Side-chain changes in a nanobody against an ArsR-type helix-turn-helix protein

The binder covered a surface of helices and adjoining loops on the HTH arsR-type domain-containing protein from Actinomycetes, where prolines, valines and a leucine lay among polar and aromatic residues. The binder was a 121-residue nanobody with three binding loops, CDR1, CDR2 and CDR3. All structures and effects on binding were computed, not measured.

Target sequence: MTLTRAERIELLQAVADPVRWAVLEELADTTKCVCDIRKRVPVPANLLSYHLKVLRDTGLVTATRRGRWIDYALADDARRLMHAALPGGPAEGPA

Starting binder: QVQLVETGGGSVQAGDSLTLSCAASERGVRIYAMGWYRQVPGKEREPVAALGIYYPFINYADSVEGRFTISRDNAKNTMYLRMSSLKPEDTAVYYCAAYAVDRGLTFSAYWGQGTQVTVSS

Predicted starting complex, target first:
């Protein structure tokens, strides 16, 4: 299934924030907890949680509970989704 | 660079209200969030309230929720903390914080010098 235009716009809006962009870069190659993300992105923990929720809700990151910690990682298809969201991306194929 | 000027601290009685102000002036960076922290001698600085500049994020510490209100006047580039129903345990130095990013996506936090709030029984 291809993404709808609204879903593509939502994905691009999720990426186009400087905090969320930086979070995606921090998660590009590794799983991190909130405290490790905050070492490079010094925002209040609850603000970071807000941004992580936006990224989770759009399917770009995943969260896994590990005891009292939550580990965040890029979703397996996050790069594919971001590429597919671009205007003029791959033509819609047969649905 | 961000300069933060805090005003509004002082001494009040329990049950009173007080409003803190934090005027920001930034150059070469964009502030995307601001907040208030407080510190009691011998303890670590703790968060009180925060807001996002460009998104609907407002957060309060459990101990102040329902009593404190954080807000911002965009035209004046000033953040406020309205503190009502003050208690002796709210006594602390209150710090304004600003979270900013430059064009190279370097993230920094900036702090005010602090303003004392004292609440007497």
């Amino acid at each position: 299934m291809t993404l709808t235009r609204a879903e593509r716009i939502e994905l691009l809006q999720a990426v186009a924030d400087p905090v969320r962009w930086a979070v995606l870069e921090e998660l590009a190659d590794t799983t991190k907890c909130v405290c490790d993300i905050r070492k490079r992105v010094p925002v209040p923990a609850n603000l970071l949680s807000y941004h992580l929720k936006v990224l989770r809700d759009t399917g770009l990151v995943t969260a896994t509970r590990r005891g009292r910690w939550i580990d965040y990682a890029l979703a397996d298809d996050a790069r594919r989704l971001m590429h597919a969201a671009l205007p003029g991306g791959p033509a819609e194929g047969p649905a | 660079q961000v300069q933060l000027v805090e005003t509004g601290g002082g001494s009040v009685q329990a049950g009173d209200s007080l409003t803190l102000s934090c005027a920001a002036s930034e150059r070469g960076v964009r502030i995307y969030a601001m907040g208030w922290y407080r510190q009691v001698p011998g303890k670590e600085r703790e968060p009180v309230a925060a807001l996002g500049i460009y998104y609907p994020f407002i957060n309060y510490a459990d101990s102040v929720e329902g009593r404190f209100t954080i807000s911002r006047d965009n035209a004046k580039n000033t953040m406020y903390l309205r503190m009502s129903s003050l208690k002796p345990e709210d006594t602390a130095v209150y710090y304004c914080a600003a979270y900013a990013v430059d064009r190279g996506l370097t993230f920094s936090a900036y702090w005010g010098q602090g303003t004392q709030v004292t609440v007497s029984s």

Residues were numbered sequentially along each chain, not by an antibody scheme. Each step was made on the best design so far, the incumbent, and compared with it.

In step 1, after the change of alanine 33 to tyrosine in CDR1, the predicted affinity was about the same. Alanine had only grazed the target's Leu47, whereas tyrosine lay against Pro44 and Leu47 and hydrogen-bonded to Asn46. The added contacts brought no evident benefit, and the change was not kept.

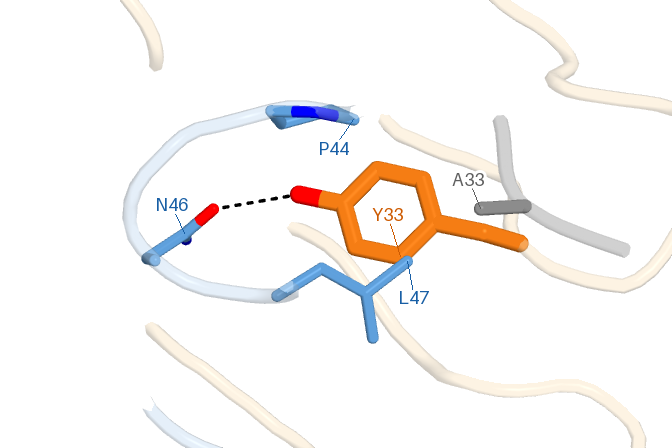
Alanine 33 (gray) to tyrosine (orange), with target residues Pro44, Asn46 and Leu47 (blue). The close-ups each come from a single predicted structure, whose polar contacts are dashed; the text follows the consensus of the predictions, so the two can differ.

In step 2, changing tyrosine 55 to isoleucine within CDR2 was predicted to favor binding. Isoleucine stayed against the target's Tyr50 and His51 but gave up Asp17, Leu47 and a hydrogen bond to His51. The binder's Pro56 now reached Tyr50, suggesting that the smaller side chain let the loop settle closer. This design became the incumbent.

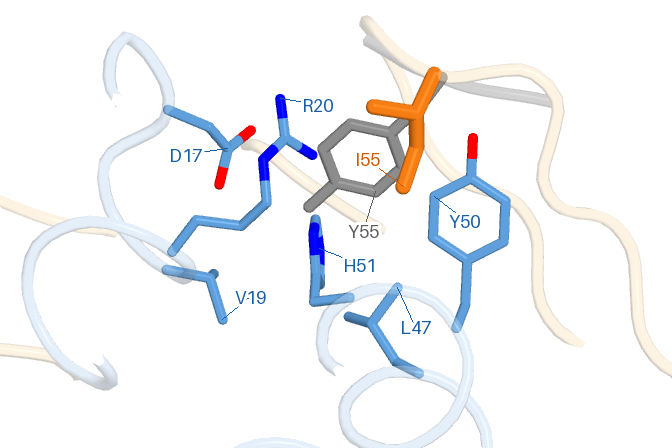
Tyrosine 55 to isoleucine, near target residues Asp17, Leu47, Tyr50 and His51.

Step 3 changed threonine 106 to arginine in CDR3, and the binder's predicted hold was neither noticeably tighter nor looser. Neither side chain made lasting contact with the target, and threonine was retained.

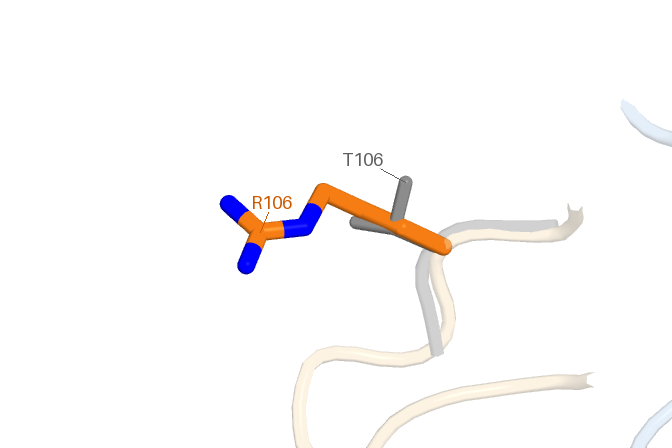
Threonine 106 to arginine, with no target residue close enough to draw.

In step 4, the binder with asparagine 59 changed to leucine in CDR2 was predicted to stick worse than the incumbent. Asparagine had hydrogen-bonded to the target's Asn46; leucine, whose side chain cannot do so, met Tyr50 instead. The binder's Tyr32 moved from the target's Val43 and Leu47 to Pro18, and binder Ile55 left Tyr50. The amide pairing may have helped position the binder, and asparagine stayed.

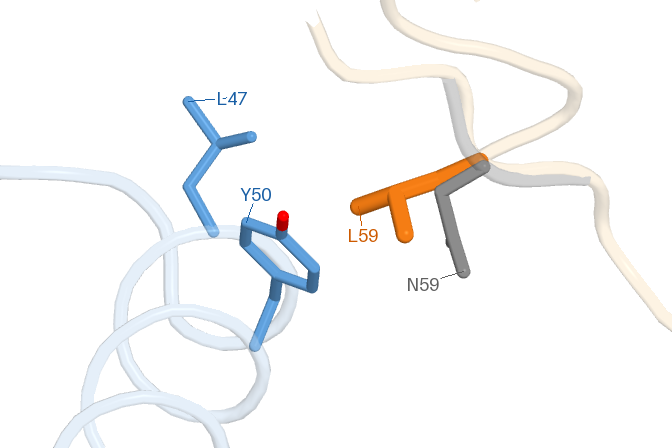
Asparagine 59 to leucine near target Leu47 and Tyr50, with the old binder laid onto the new pose.

According to the prediction for step 5, changing tyrosine 32 to isoleucine and alanine 33 to tyrosine made the binder better at holding the target. Tyr32 had rested on the target's Val19, Val43 and Leu47, while isoleucine only brushed Pro18 and Val19. The new Tyr33 covered target Pro44 and Leu47, and the binder's Tyr99 gained Val43, although its Pro56 lost Tyr50. Since Tyr33 alone had been neutral, it may have needed a smaller neighbor, though position 55 had also changed in between. Both changes were carried forward.

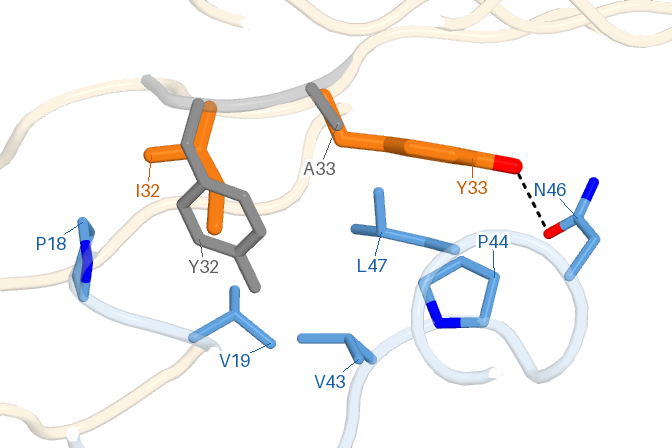
Tyrosine 32 to isoleucine and alanine 33 to tyrosine, near target Pro18, Val19, Val43, Pro44 and Leu47.

In step 6, with threonine 106 changed to arginine on the new incumbent, the predicted affinity stayed about where it was. The position again had no steady partner on the target, so the added charge presumably had nothing to act on. The incumbent stood.

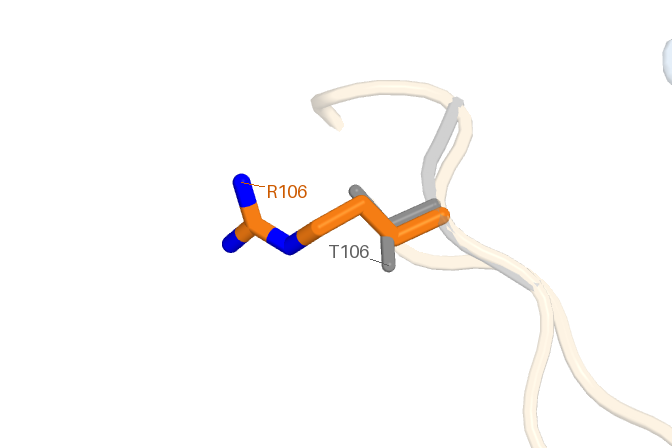
Threonine 106 to arginine, with no target residue within drawing range.

In step 7, after the changes of tyrosine 33 to phenylalanine and phenylalanine 107 to leucine, the predicted affinity was far lower. Tyr33 had covered the target's Pro44 and Leu47, and Phe107 in CDR3 had sat among target Pro18, Val19, Ala22, Val41, Pro42 and Val43. The variant could not be placed reliably and was dropped. The costs of losing the hydroxyl and the ring could not be separated.

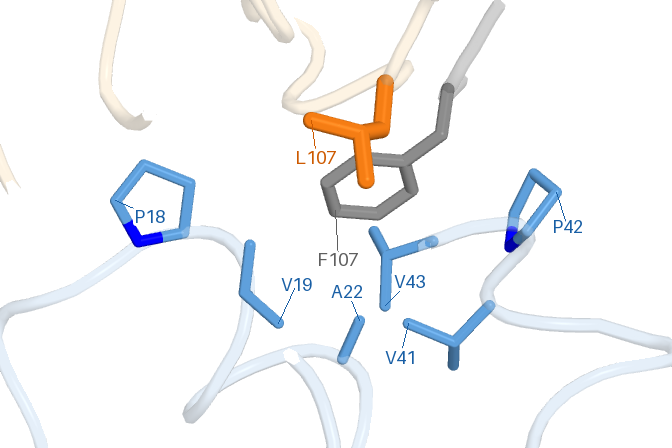
Phenylalanine 107 to leucine, among target Pro18, Val19, Ala22, Val41, Pro42 and Val43.

In step 8, changing tyrosine 99 to isoleucine within CDR3 disfavored binding in the model. Both side chains touched the target's Val43 and Pro44, but the binder's Phe107 lost Val43. A flat ring may suit the proline better than a branched chain does, and may also support Phe107. Tyrosine was kept.

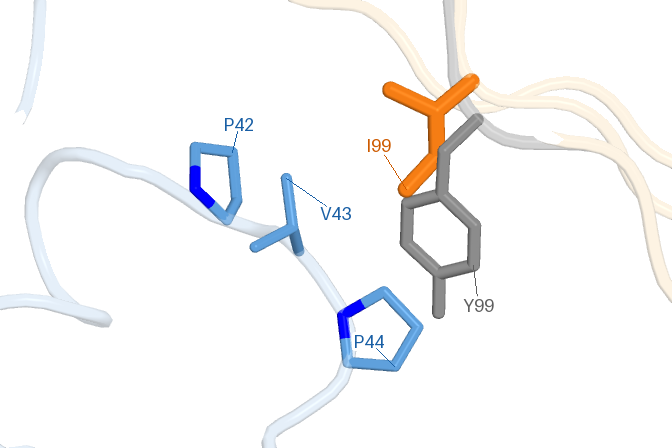
Tyrosine 99 to isoleucine, beside target Pro42, Val43 and Pro44.

Step 9 changed isoleucine 55 to tyrosine and phenylalanine 107 to tyrosine, and the computed hold was far looser. No dependable pose emerged. The first change reversed the gain of step 2 beside the target's Tyr50 and His51, and the second may have pushed a hydroxyl into a nonpolar patch. Their shares of the loss were unknown, and neither was kept.

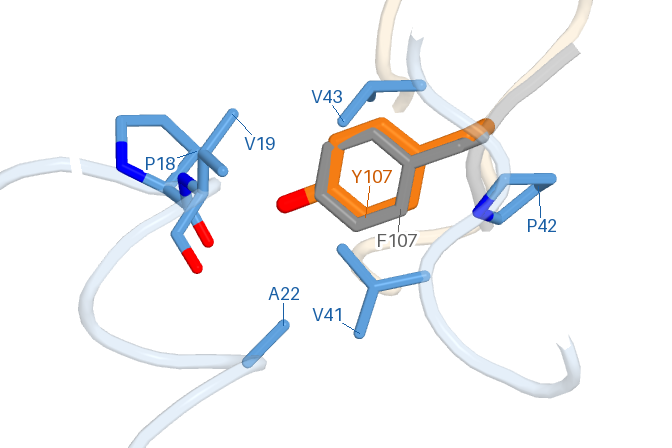
Phenylalanine 107 to tyrosine, among target Pro18, Val19, Ala22, Val41, Pro42 and Val43.

In step 10, the binder bearing the changes isoleucine 32 to alanine and tyrosine 33 to asparagine was expected to stick far worse than the incumbent. Ala32 met the target's Pro18, while Asn33 kept Leu47, left Pro44 and hydrogen-bonded to Asp17 and His51. The binder shifted, pulling its Ile55 off target Tyr50 and His51 and its Phe57 off Asn46. New contacts from binder Tyr37, Pro47 and Tyr54 apparently did not compensate, and the pair was discarded.

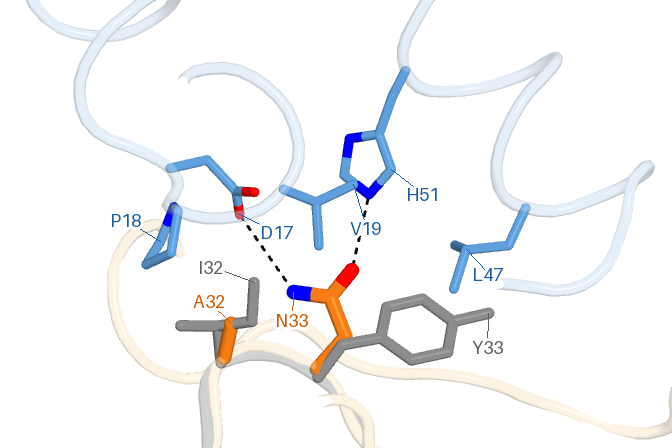
Isoleucine 32 to alanine and tyrosine 33 to asparagine near target Asp17, Pro18, Leu47 and His51, with the old binder laid onto the new pose.

According to the prediction for step 11, changing phenylalanine 57 to leucine in CDR2 and phenylalanine 107 to isoleucine made the binder worse at holding the target. Leu57 kept the target's Leu47 and Tyr50 but lost Asn46, and Ile107 retained only Val19 and Val43. The binder's Leu105 also left Pro18 and Ala22. The smaller side chains seemed to cover too little surface, and both phenylalanines stayed.

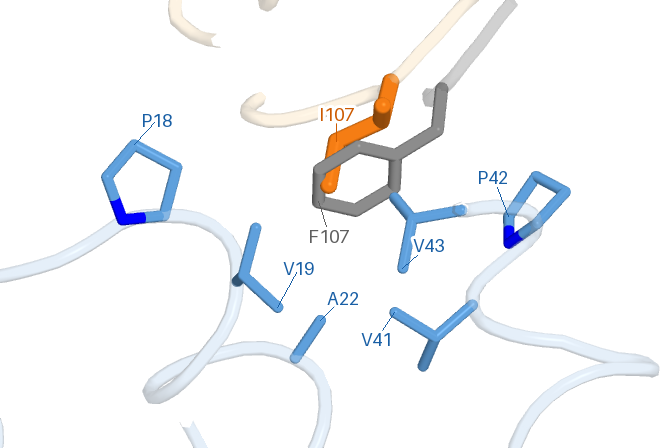
Phenylalanine 107 to isoleucine, among target Pro18, Val19, Ala22, Val41, Pro42 and Val43.

In step 12, with tyrosine 99 changed to asparagine, the predicted affinity fell. Asparagine reached the target's Pro44 but no longer Val43. A short polar amide was probably a poor match for this nonpolar loop, and the change was rejected.

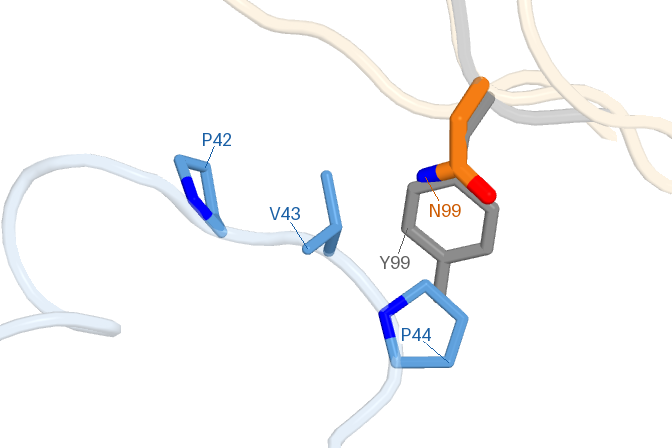
Tyrosine 99 to asparagine, beside target Pro42, Val43 and Pro44.

In step 13, after the change of tyrosine 54 to asparagine in CDR2, the computed affinity was higher. Neither residue touched the target consistently, so the contacts did not explain the gain. The variant became the incumbent.

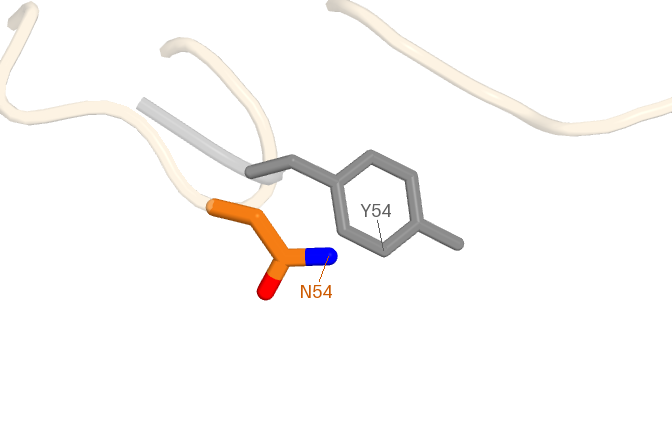
Tyrosine 54 to asparagine, with no target residue near enough to show.

In step 14, changing tyrosine 33 to arginine and tyrosine 99 to glycine was predicted to disfavor binding strongly. The two rings had shared the target's Pro44, with Tyr33 also on Leu47 and Tyr99 on Val43. The variant had no trustworthy placement, but a charge at one position and no side chain at the other plausibly left this nonpolar surface poorly covered. Both changes were dropped.

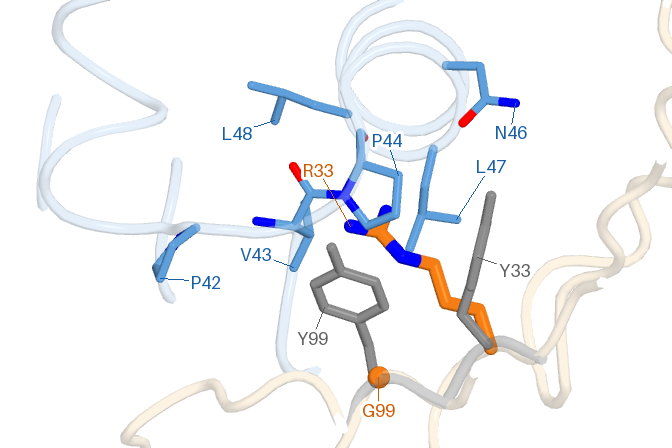
Tyrosine 33 to arginine and tyrosine 99 to glycine near target Val43, Pro44 and Leu47, with the variant laid onto the earlier pose.

Step 15 changed tyrosine 33 to aspartate, and the modelled hold was looser. Aspartate kept the target's Leu47 but lost Pro44, and the binder's Arg30 gained target Pro18 as Phe107 left it. A short carboxylate, costly to remove from water, probably could not stand in for the ring. The incumbent remained.

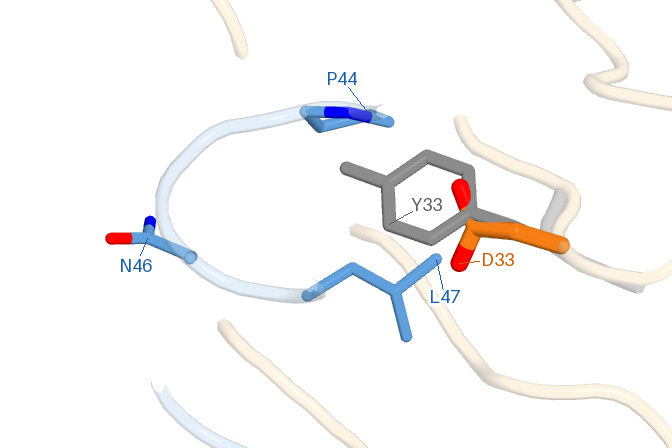
Tyrosine 33 to aspartate, near target Pro44, Asn46 and Leu47.

In step 16, the binder with tyrosine 33 changed to alanine was predicted to stick worse than the incumbent. Alanine lost the target's Pro44 and scarcely reached Leu47, and binder Phe107 lost Val43. This reversal indicated that the tyrosine contributed in this background, despite its neutral showing in step 1, and it was retained.

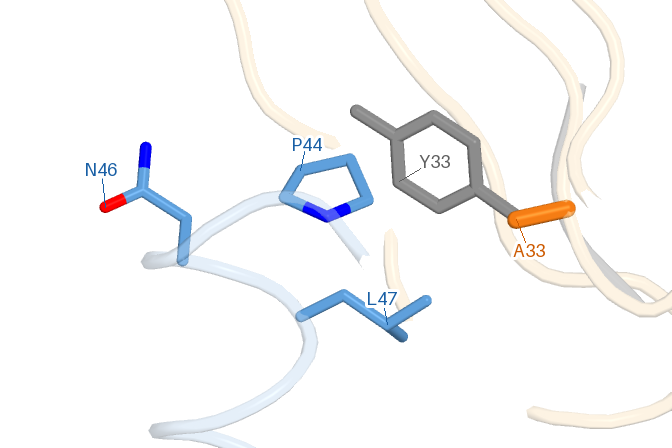
Tyrosine 33 to alanine, near target Pro44, Asn46 and Leu47.

According to the prediction for step 17, changing phenylalanine 57 to tyrosine and tyrosine 99 to phenylalanine made the binder worse at holding the target. Tyr57 kept the target's Asn46, Leu47 and Tyr50 and added a hydrogen bond to Asn46, while Phe99 kept Pro44 but lost Val43. Either change could have been responsible, and neither was carried forward.

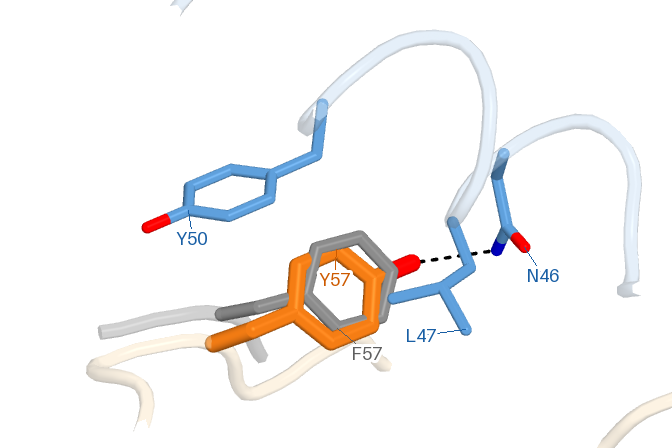
Phenylalanine 57 to tyrosine, near target Asn46, Leu47 and Tyr50.

In step 18, with phenylalanine 107 changed to isoleucine alone, the predicted affinity fell. Of the broad target patch under the ring, isoleucine touched only Val43, although the binder's Arg30 picked up Pro18. Nonpolar character alone thus seemed insufficient without the ring's reach, and phenylalanine stayed.

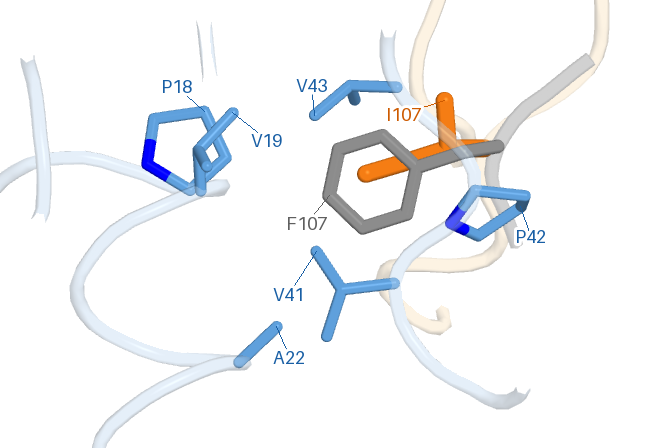
Phenylalanine 107 to isoleucine, near target Pro18, Val19, Ala22, Val41, Pro42 and Val43.

The best design overall came from step 13 and carried tyrosine 32 to isoleucine, alanine 33 to tyrosine, tyrosine 54 to asparagine and tyrosine 55 to isoleucine. It was predicted to bind far better than the starting design, and its interface was modelled with moderate confidence.

Final binder: QVQLVETGGGSVQAGDSLTLSCAASERGVRIIYMGWYRQVPGKEREPVAALGINIPFINYADSVEGRFTISRDNAKNTMYLRMSSLKPEDTAVYYCAAYAVDRGLTFSAYWGQGTQVTVSS

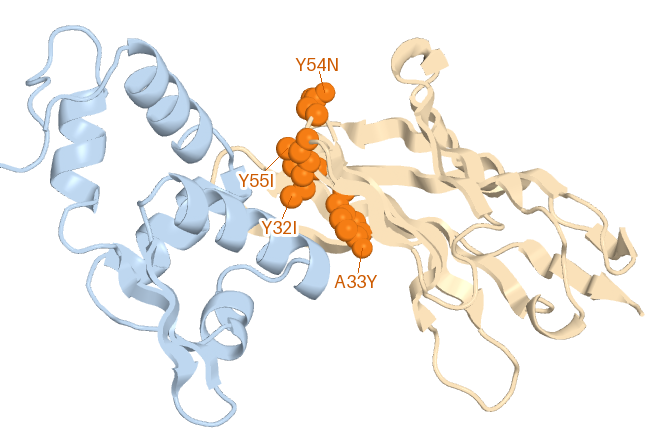
The final complex, with the target pale blue, the binder pale orange and the side chains that differ from the start as orange spheres.

Taken together, the predictions favored aromatic rings over the target's nonpolar surface. The binder's Phe107, joined by Val101 and Leu105, covered the target patch around Pro18, Val19 and Ala22 and extended to Val41, Pro42 and Val43. Binder tyrosines 33 and 99 shared target Pro44, with isoleucine accompanying them at position 32. Along the target helix from Asn46 to His51, the favored design presented Phe57, isoleucine in preference to tyrosine at 55, and a hydrogen-bonding asparagine at 59. Away from the contacts, asparagine was preferred to tyrosine at binder position 54, and arginine at 106 made no clear difference.

The predictions argued against small, branched or charged replacements for the rings at binder positions 33, 99 and 107, against leucine at 59, and against counting on an extra hydrogen bond to improve a design. Every paired change that altered two of the rings at 33, 57, 99 and 107 lowered the predicted affinity.